# A minibinder against a uracil-DNA glycosylase-like domain

The site on this uracil-DNA glycosylase-like domain-containing protein posed a problem of mixed chemistry. Built mostly from loops, it presented arginines and aspartates alongside a tryptophan, a tyrosine and exposed peptide groups. A binder to such a surface has to cover nonpolar faces while compensating polar groups for the water they lose.

Target sequence: MPISKLKRDLSACTICKDRFAATRTRHGPRPIVWFDKGARLLIASQAPGARAHDGGRPFIDPSGNRLRDWMGVDGDTFYDRSRVAIVPMAFCFPGYNAQGSDLPPPPVCAKTWRADILEQLPDIRLTLLIGGYAQKYHLGGDATSVTDTVARWRDHAPAIIPLPHPSWRNTAWIKRNPWFETELLPVLKSRVKEALAP

Starting binder, 87 residues: GKKREVIRALAAYKEAVENPGAPGAEKAFDEARSILPRYGIVSDQLDAIMVLNAKKGVTDFEEFLDKYIDEIPLTPRELAILKDALQ

Computed backbone of the complex, before any changes:
Amino acid sequence: MPISKLKRDLSACTICKDRFAATRTRHGPRPIVWFDKGARLLIASQAPGARAHDGGRPFIDPSGNRLRDWMGVDGDTFYDRSRVAIVPMAFCFPGYNAQGSDLPPPPVCAKTWRADILEQLPDIRLTLLIGGYAQKYHLGGDATSVTDTVARWRDHAPAIIPLPHPSWRNTAWIKRNPWFETELLPVLKSRVKEALAP
Amino acid sequence: GKKREVIRALAAYKEAVENPGAPGAEKAFDEARSILPRYGIVSDQLDAIMVLNAKKGVTDFEEFLDKYIDEIPLTPRELAILKDALQ
């Protein structure tokens, strides 16, 4: 299947229509599709937030600023679909739970689309696994807690680097795990630069 | 009032996230999460509020909001919700 047809079908997806309508925002599906063939770096993230939903672009929130800083890239590089593929576990904002946090990515989204999408990205040299949902999908039984999985990041090198979600909510986690900033982030920046080199 | 409840919940939320092992942190977090959505303050607003608060370094949330509410990177709708919650 041509990647252009896959992206068109994904962009038109309404599988979760009734699911999202039942949430407090009562929003409709809006798949955020930000990848193209030839990309060498894959960002396996969780799902778009409300701001990405409203703006039609992934990672336009503060967590995106932190992720770009961790990676050592600017916005021009990060959003270049020919170099960086942003492929979340779910392509639509899932809505909020009663506590005002994002609902989990609906499992049906990855079940429907993920294998076909990854088949169209044969040039990926580095995959970043952001958060527990992506880690569980890509690492299977090797994925445990986010803390444990990220602490064992060397086990998955060089092709895979697990990361916590770049949300400010993980600021305390970063402070409790100083090896993240002193050991993992320098390697991440080096591997991202290497993956994106001509 | 409404304002005091919101400010207290924001401060409790930040403290619980930054010091999750502290005595009472889980209870404070749960209480904040029950209060803030009642006023329309949800995850994206919380993230924006907390990022700017950490950048400015102002520990008193009432002082922080008095000085910086218009600098928080919120949409006009989100800002109106927050301002209404602080009346």

All structures and binding outcomes described here were computed, and none was measured. Each mutant was compared with its parent, the best design up to that point, and all mutations were in the binder.

1. D47L, in helix 3, gave a poorer predicted binder. The parent's Asp47 formed a salt bridge with target Arg169, which leucine, similar in size but nonpolar, could not keep. The mutant could not be placed reliably on the target, so the loss of a polar partner was a likely explanation rather than an observed one.

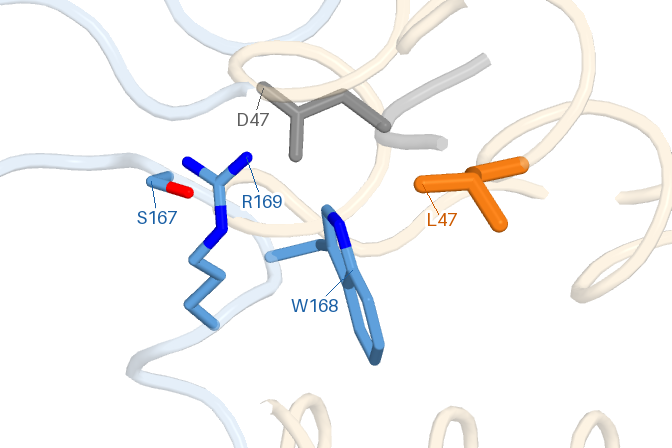
D47L laid onto the parent's pose, with the old side chain gray, the new one orange, and target Ser167, Trp168 and Arg169 blue. These views use one predicted model apiece and draw its polar contacts as dashes; the text goes by what most predictions agree on, which may be fewer bonds.

2. V42A, in the loop before helix 3, reduced predicted binding. Binder Val42 had rested against target Tyr96 and Gly100. No dependable complex emerged for the mutant, but alanine, lacking both methyl branches, probably fell short of that surface.

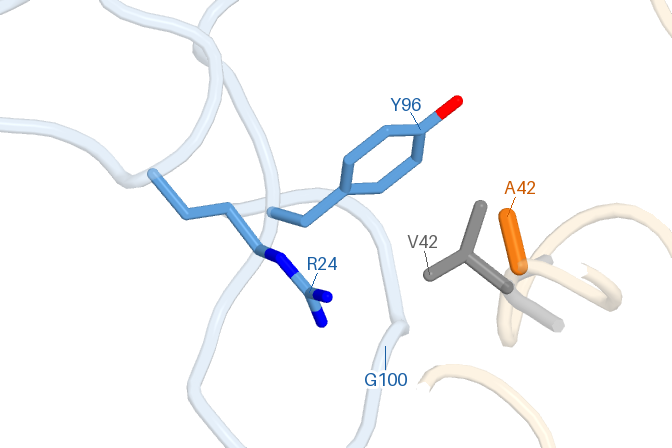
V42A laid onto the parent's pose, with target Arg24, Tyr96 and Gly100.

3. With P37Q, in helix 2, the mutant was expected to be a weaker binder. Binder Pro37 had lain against target Gln99 and made a backbone hydrogen bond to target Arg24. A flexible, polar side chain may have suited this spot less than a nonpolar ring, although the mutant's binding mode was uncertain.

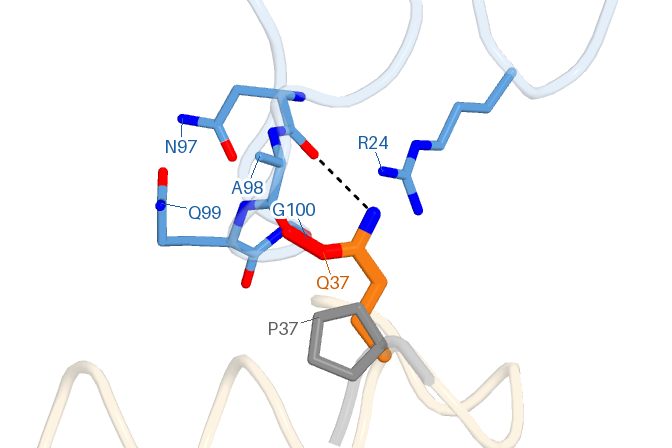
P37Q beside target Arg24 and the stretch from Asn97 to Gly100.

4. Y13W, in helix 1, lowered predicted binding. Binder Tyr13 did two jobs, contacting target Trp168 and hydrogen bonding to target Arg169. Tryptophan is also aromatic, but it is bulkier and has no hydroxyl. It presumably could not do both jobs, though there was no trustworthy geometry to confirm this.

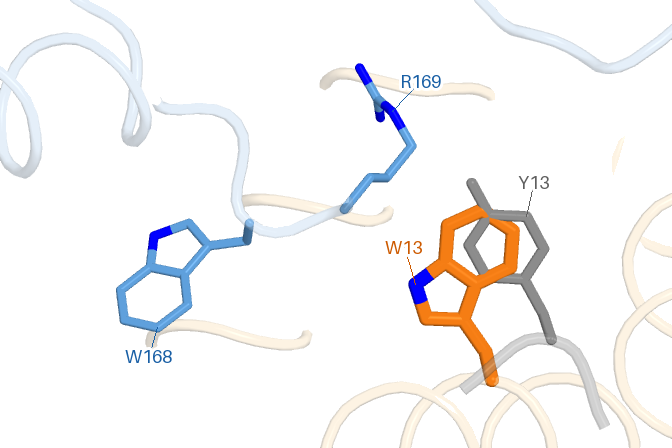
Y13W with target Trp168 and Arg169.

5. The helix 3 mutant L46F was a poorer predicted binder. Binder Leu46 had no persistent contact with the target, and the mutant's placement was unresolved, so the contacts did not explain the result.

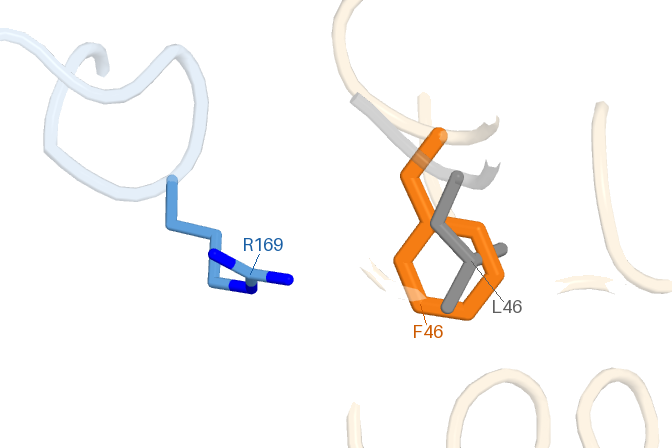
L46F with target Arg169.

6. For V17M+V42T, predicted binding was reduced. Binder Val17, in helix 1, had touched target Trp168 and Arg169, while binder Val42 had met target Tyr96 and Gly100. Methionine added length at one patch and threonine added polarity at the other. Either could have spoiled the fit, and the pair yielded no reliable complex.

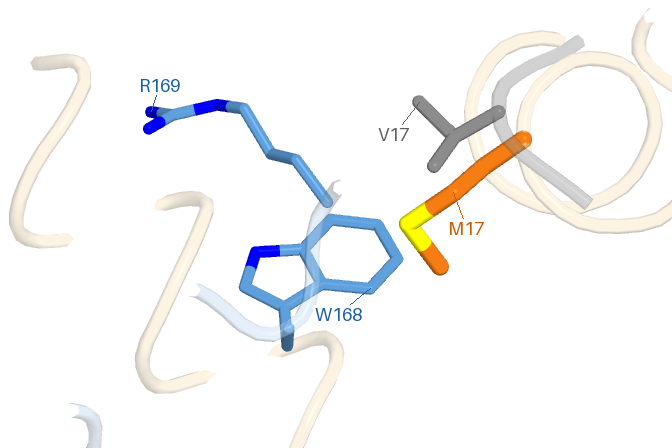
V17M laid onto the parent's pose, with target Trp168 and Arg169.

7. E78Q, in helix 5, was expected to make a weaker binder. The parent's Glu78 formed a salt bridge with target Arg51. Because glutamine keeps nearly the same shape, the result pointed to the charge as the useful feature, though the mutant's own contacts could not be established. The starting design remained the parent.

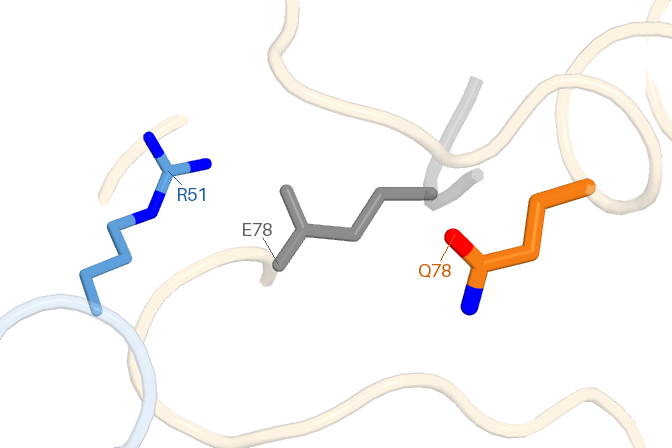
E78Q laid onto the parent's pose, with target Arg51.

8. A54D, in helix 3, produced a far better predicted binder. Binder Ala54 had made no lasting contact, whereas Asp54 formed a hydrogen bond to target Trp168. A carboxylate is a good acceptor for an indole NH, and such a directional bond plausibly secured a ring that several binder side chains already surrounded. This mutant became the parent.

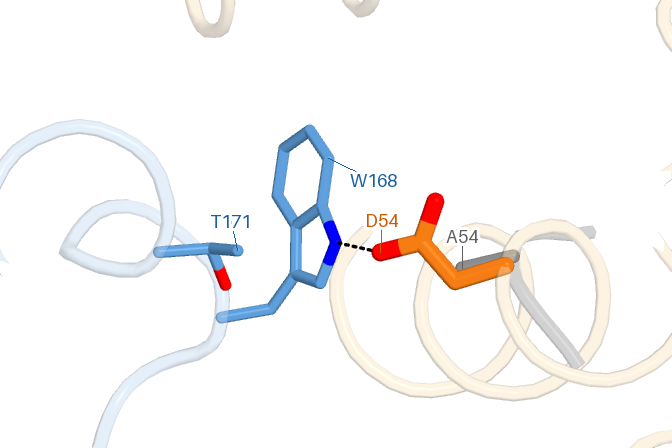
A54D with target Trp168 and Thr171.

9. P37F improved predicted binding. Proline's backbone hydrogen bond to target Arg24 disappeared, but the phenyl ring kept the contact with target Gln99 and also spread across Arg24, Tyr96, Ala98 and Gly100. The broader coverage probably accounted for the gain, since even polar loops offer carbon chains and flat peptide faces to a ring. Contacts with target Gly100 shifted too: binder Arg33 gained a hydrogen bond to its backbone, while binder Val42 lost touch with it and Ser43 lost a backbone-to-backbone bond. P37F was carried forward.

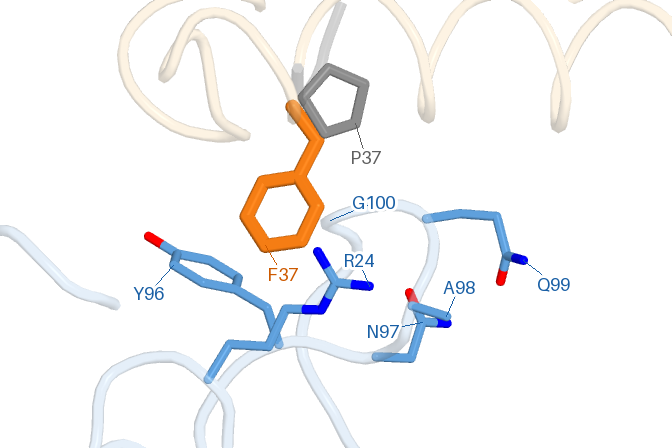
P37F beside target Arg24 and the stretch from Tyr96 to Gly100.

10. V17D+A48I greatly reduced predicted binding. Locally, both mutations looked reasonable. Binder Asp17 stayed against target Trp168 and Arg169 and added a salt bridge to the latter, and Ile48, in helix 3, pressed on target Arg51 and Pro62, which alanine had only grazed. Elsewhere, binder Phe37 lost target Tyr96, and several hydrogen bonds to the target backbone were exchanged for others. The contacts alone did not explain so large a loss. Partly burying a charge beside the tryptophan, or crowding at position 48, might have contributed.

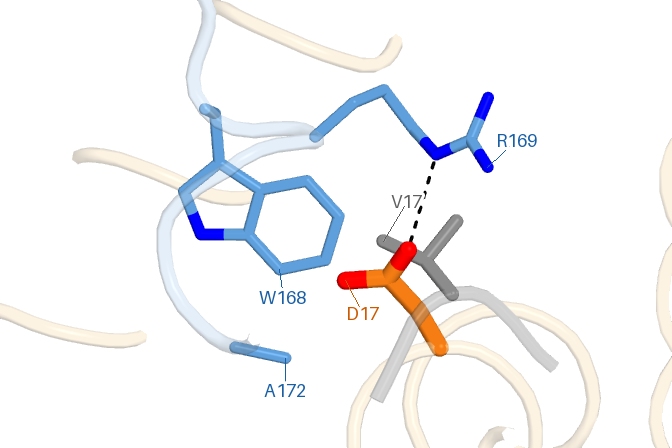
V17D with target Trp168, Arg169 and Ala172.

11. V51W, in helix 3, left predicted binding essentially unchanged. Binder Val51 touched target Trp168, and the larger indole also reached target Pro62 and Arg66. Among other shifts, binder Asp54 settled against target Trp168, while binder Phe37 lost target Tyr96. Gains and losses may have cancelled, and valine was retained.

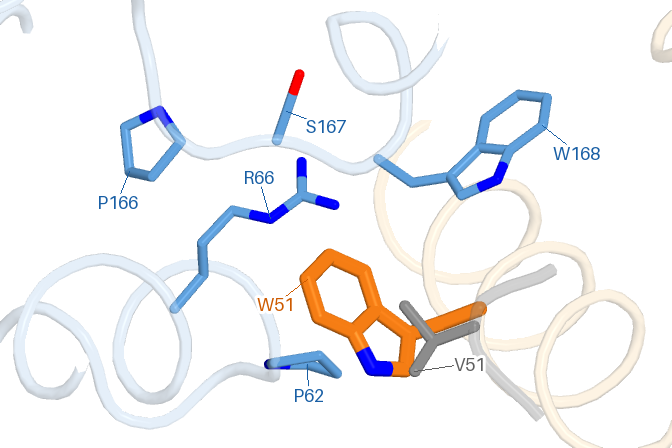
V51W with target Pro62, Arg66, Pro166, Ser167 and Trp168.

12. The mutant F29D+A48S was expected to be a stronger binder. In helix 2, binder Phe29 had leaned on target Arg169, and Asp29 turned that contact into a salt bridge. Binder Ser48 replaced alanine's glancing contacts with a hydrogen bond to target Arg51. Binder Tyr13 also regained its hydrogen bond to target Arg169, and binder Ser43 its backbone bond to target Gly100, although Arg33 lost its own bond to that glycine. Giving each arginine another polar partner seemed to help, but neither mutation could be credited alone. Both entered the parent.

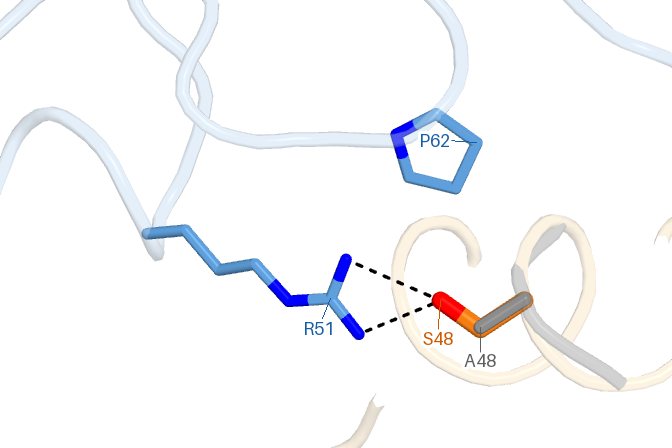
A48S with target Arg51 and Pro62.

13. After F37A+D47E, predicted binding was about the same. Binder Ala37 gave up the ring's broad coverage and behaved as proline had, touching target Gln99 and bonding through its backbone to target Arg24. Binder Asp47, in this parent, hydrogen bonded to target Ser167. The longer Glu47 instead met target Pro62 and bonded to the side chain and backbone of Ser63, while approaching the like charge of target Asp61. These bonds may have offset the loss of the ring, but the two effects could not be separated. Neither mutation was kept.

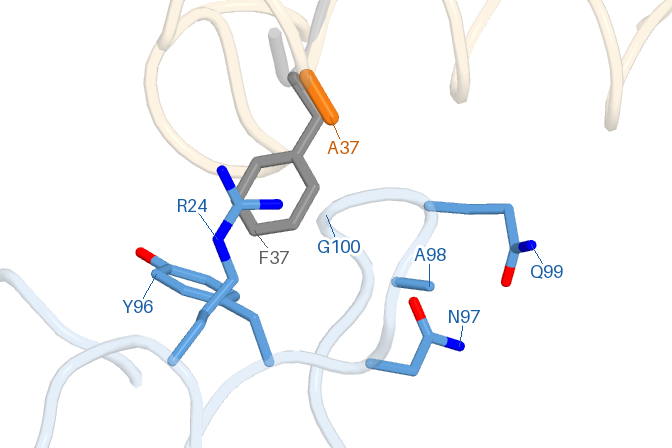
F37A beside target Arg24 and the stretch from Tyr96 to Gly100.

14. Y13V+P73Q made a poorer predicted binder. Binder Val13 still touched target Trp168 but lacked the hydrogen bond to target Arg169. In a binder loop, Pro73 had only brushed target Arg51, whereas Gln73 bonded to it through the backbone, contacted target Pro62 and hydrogen bonded to target Asn65. Meanwhile, binder Lys14 lost target Trp168, and binder Arg33 lost its bond to target Ser101. Removing the tyrosine may have outweighed the additions, in keeping with Y13W, though a cost from replacing the proline was also possible.

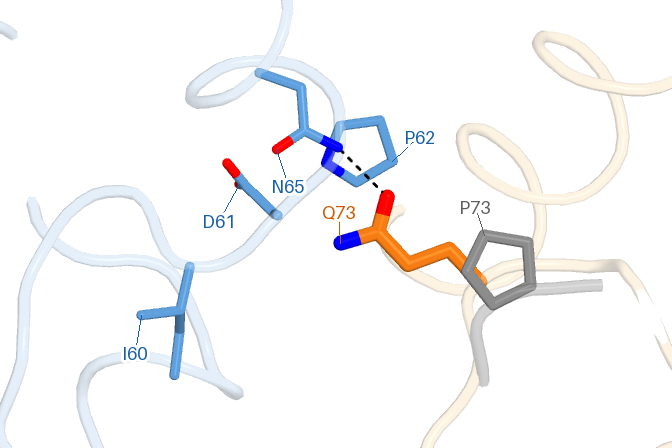
P73Q with target Ile60, Asp61, Pro62 and Asn65.

15. K14M+D47P was expected to give a much weaker binder. In the parent, Lys14 of helix 1 lay against target Trp168 and Asp47 bonded to target Ser167. The mutant had no well-defined position on the target. Proline cannot make that side-chain bond and tends to distort helices, which made it the likelier cause, but methionine could not be excluded.

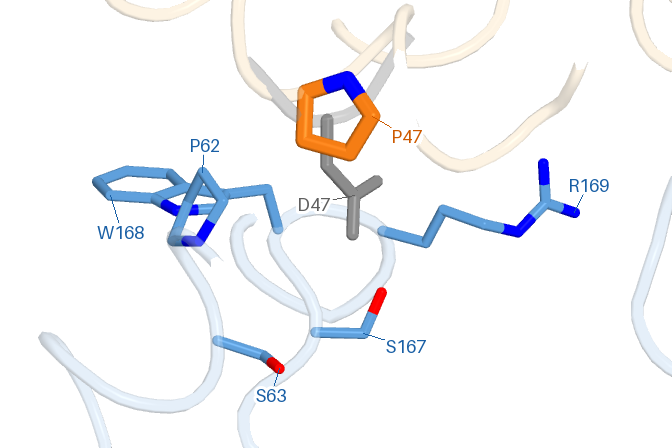
D47P with target Pro62, Ser63, Ser167, Trp168 and Arg169.

The best design overall was mutant 12, which carried F29D+P37F+A48S+A54D. It was a far better predicted binder than the starting design, and its interface was modelled with confidence.

Final binder: GKKREVIRALAAYKEAVENPGAPGAEKADDEARSILFRYGIVSDQLDSIMVLNDKKGVTDFEEFLDKYIDEIPLTPRELAILKDALQ

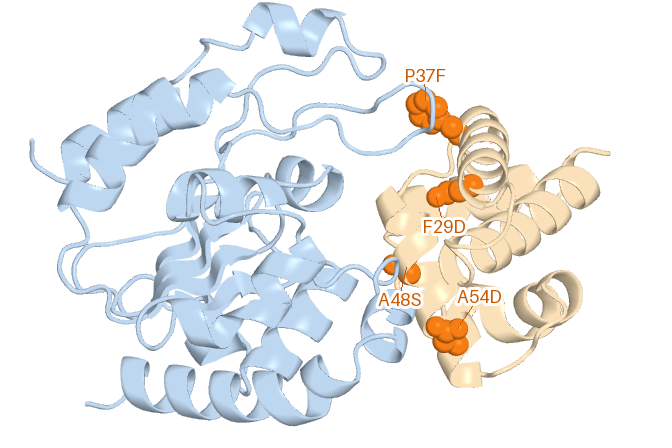
The final complex, with the target pale blue, the binder pale orange and the side chains that differ from the start as orange spheres.

The predictions favored a binder that engaged three patches of the target. Around target Trp168, they favored packing from binder Tyr13, Lys14, Val17, Met50 and Val51, completed by a hydrogen-bond acceptor at position 54, where aspartate gave the largest gain. The neighboring target Arg169 and Ser167 were served by polar groups: tyrosine at binder position 13 and acidic side chains at 29 and 47. Along the target loop from Tyr96 to Asp102, the preferred arrangement was valine at binder position 42 and an aromatic ring at 37, with hydrogen bonds from Arg33 and Ser43, although alanine at 37 was tolerated alongside Glu47. At target Arg51, it was a negative charge at binder position 78, accompanied by Asp44 and a small polar side chain at 48.

The predictions disfavored removing the acid at binder position 47 or 78, replacing Tyr13, shrinking Val42, and placing glutamine at 37 or phenylalanine at 46. Methionine or aspartate at 17 and isoleucine at 48 were suspect, though only from paired mutations, and extra bulk at 51 brought no predicted benefit.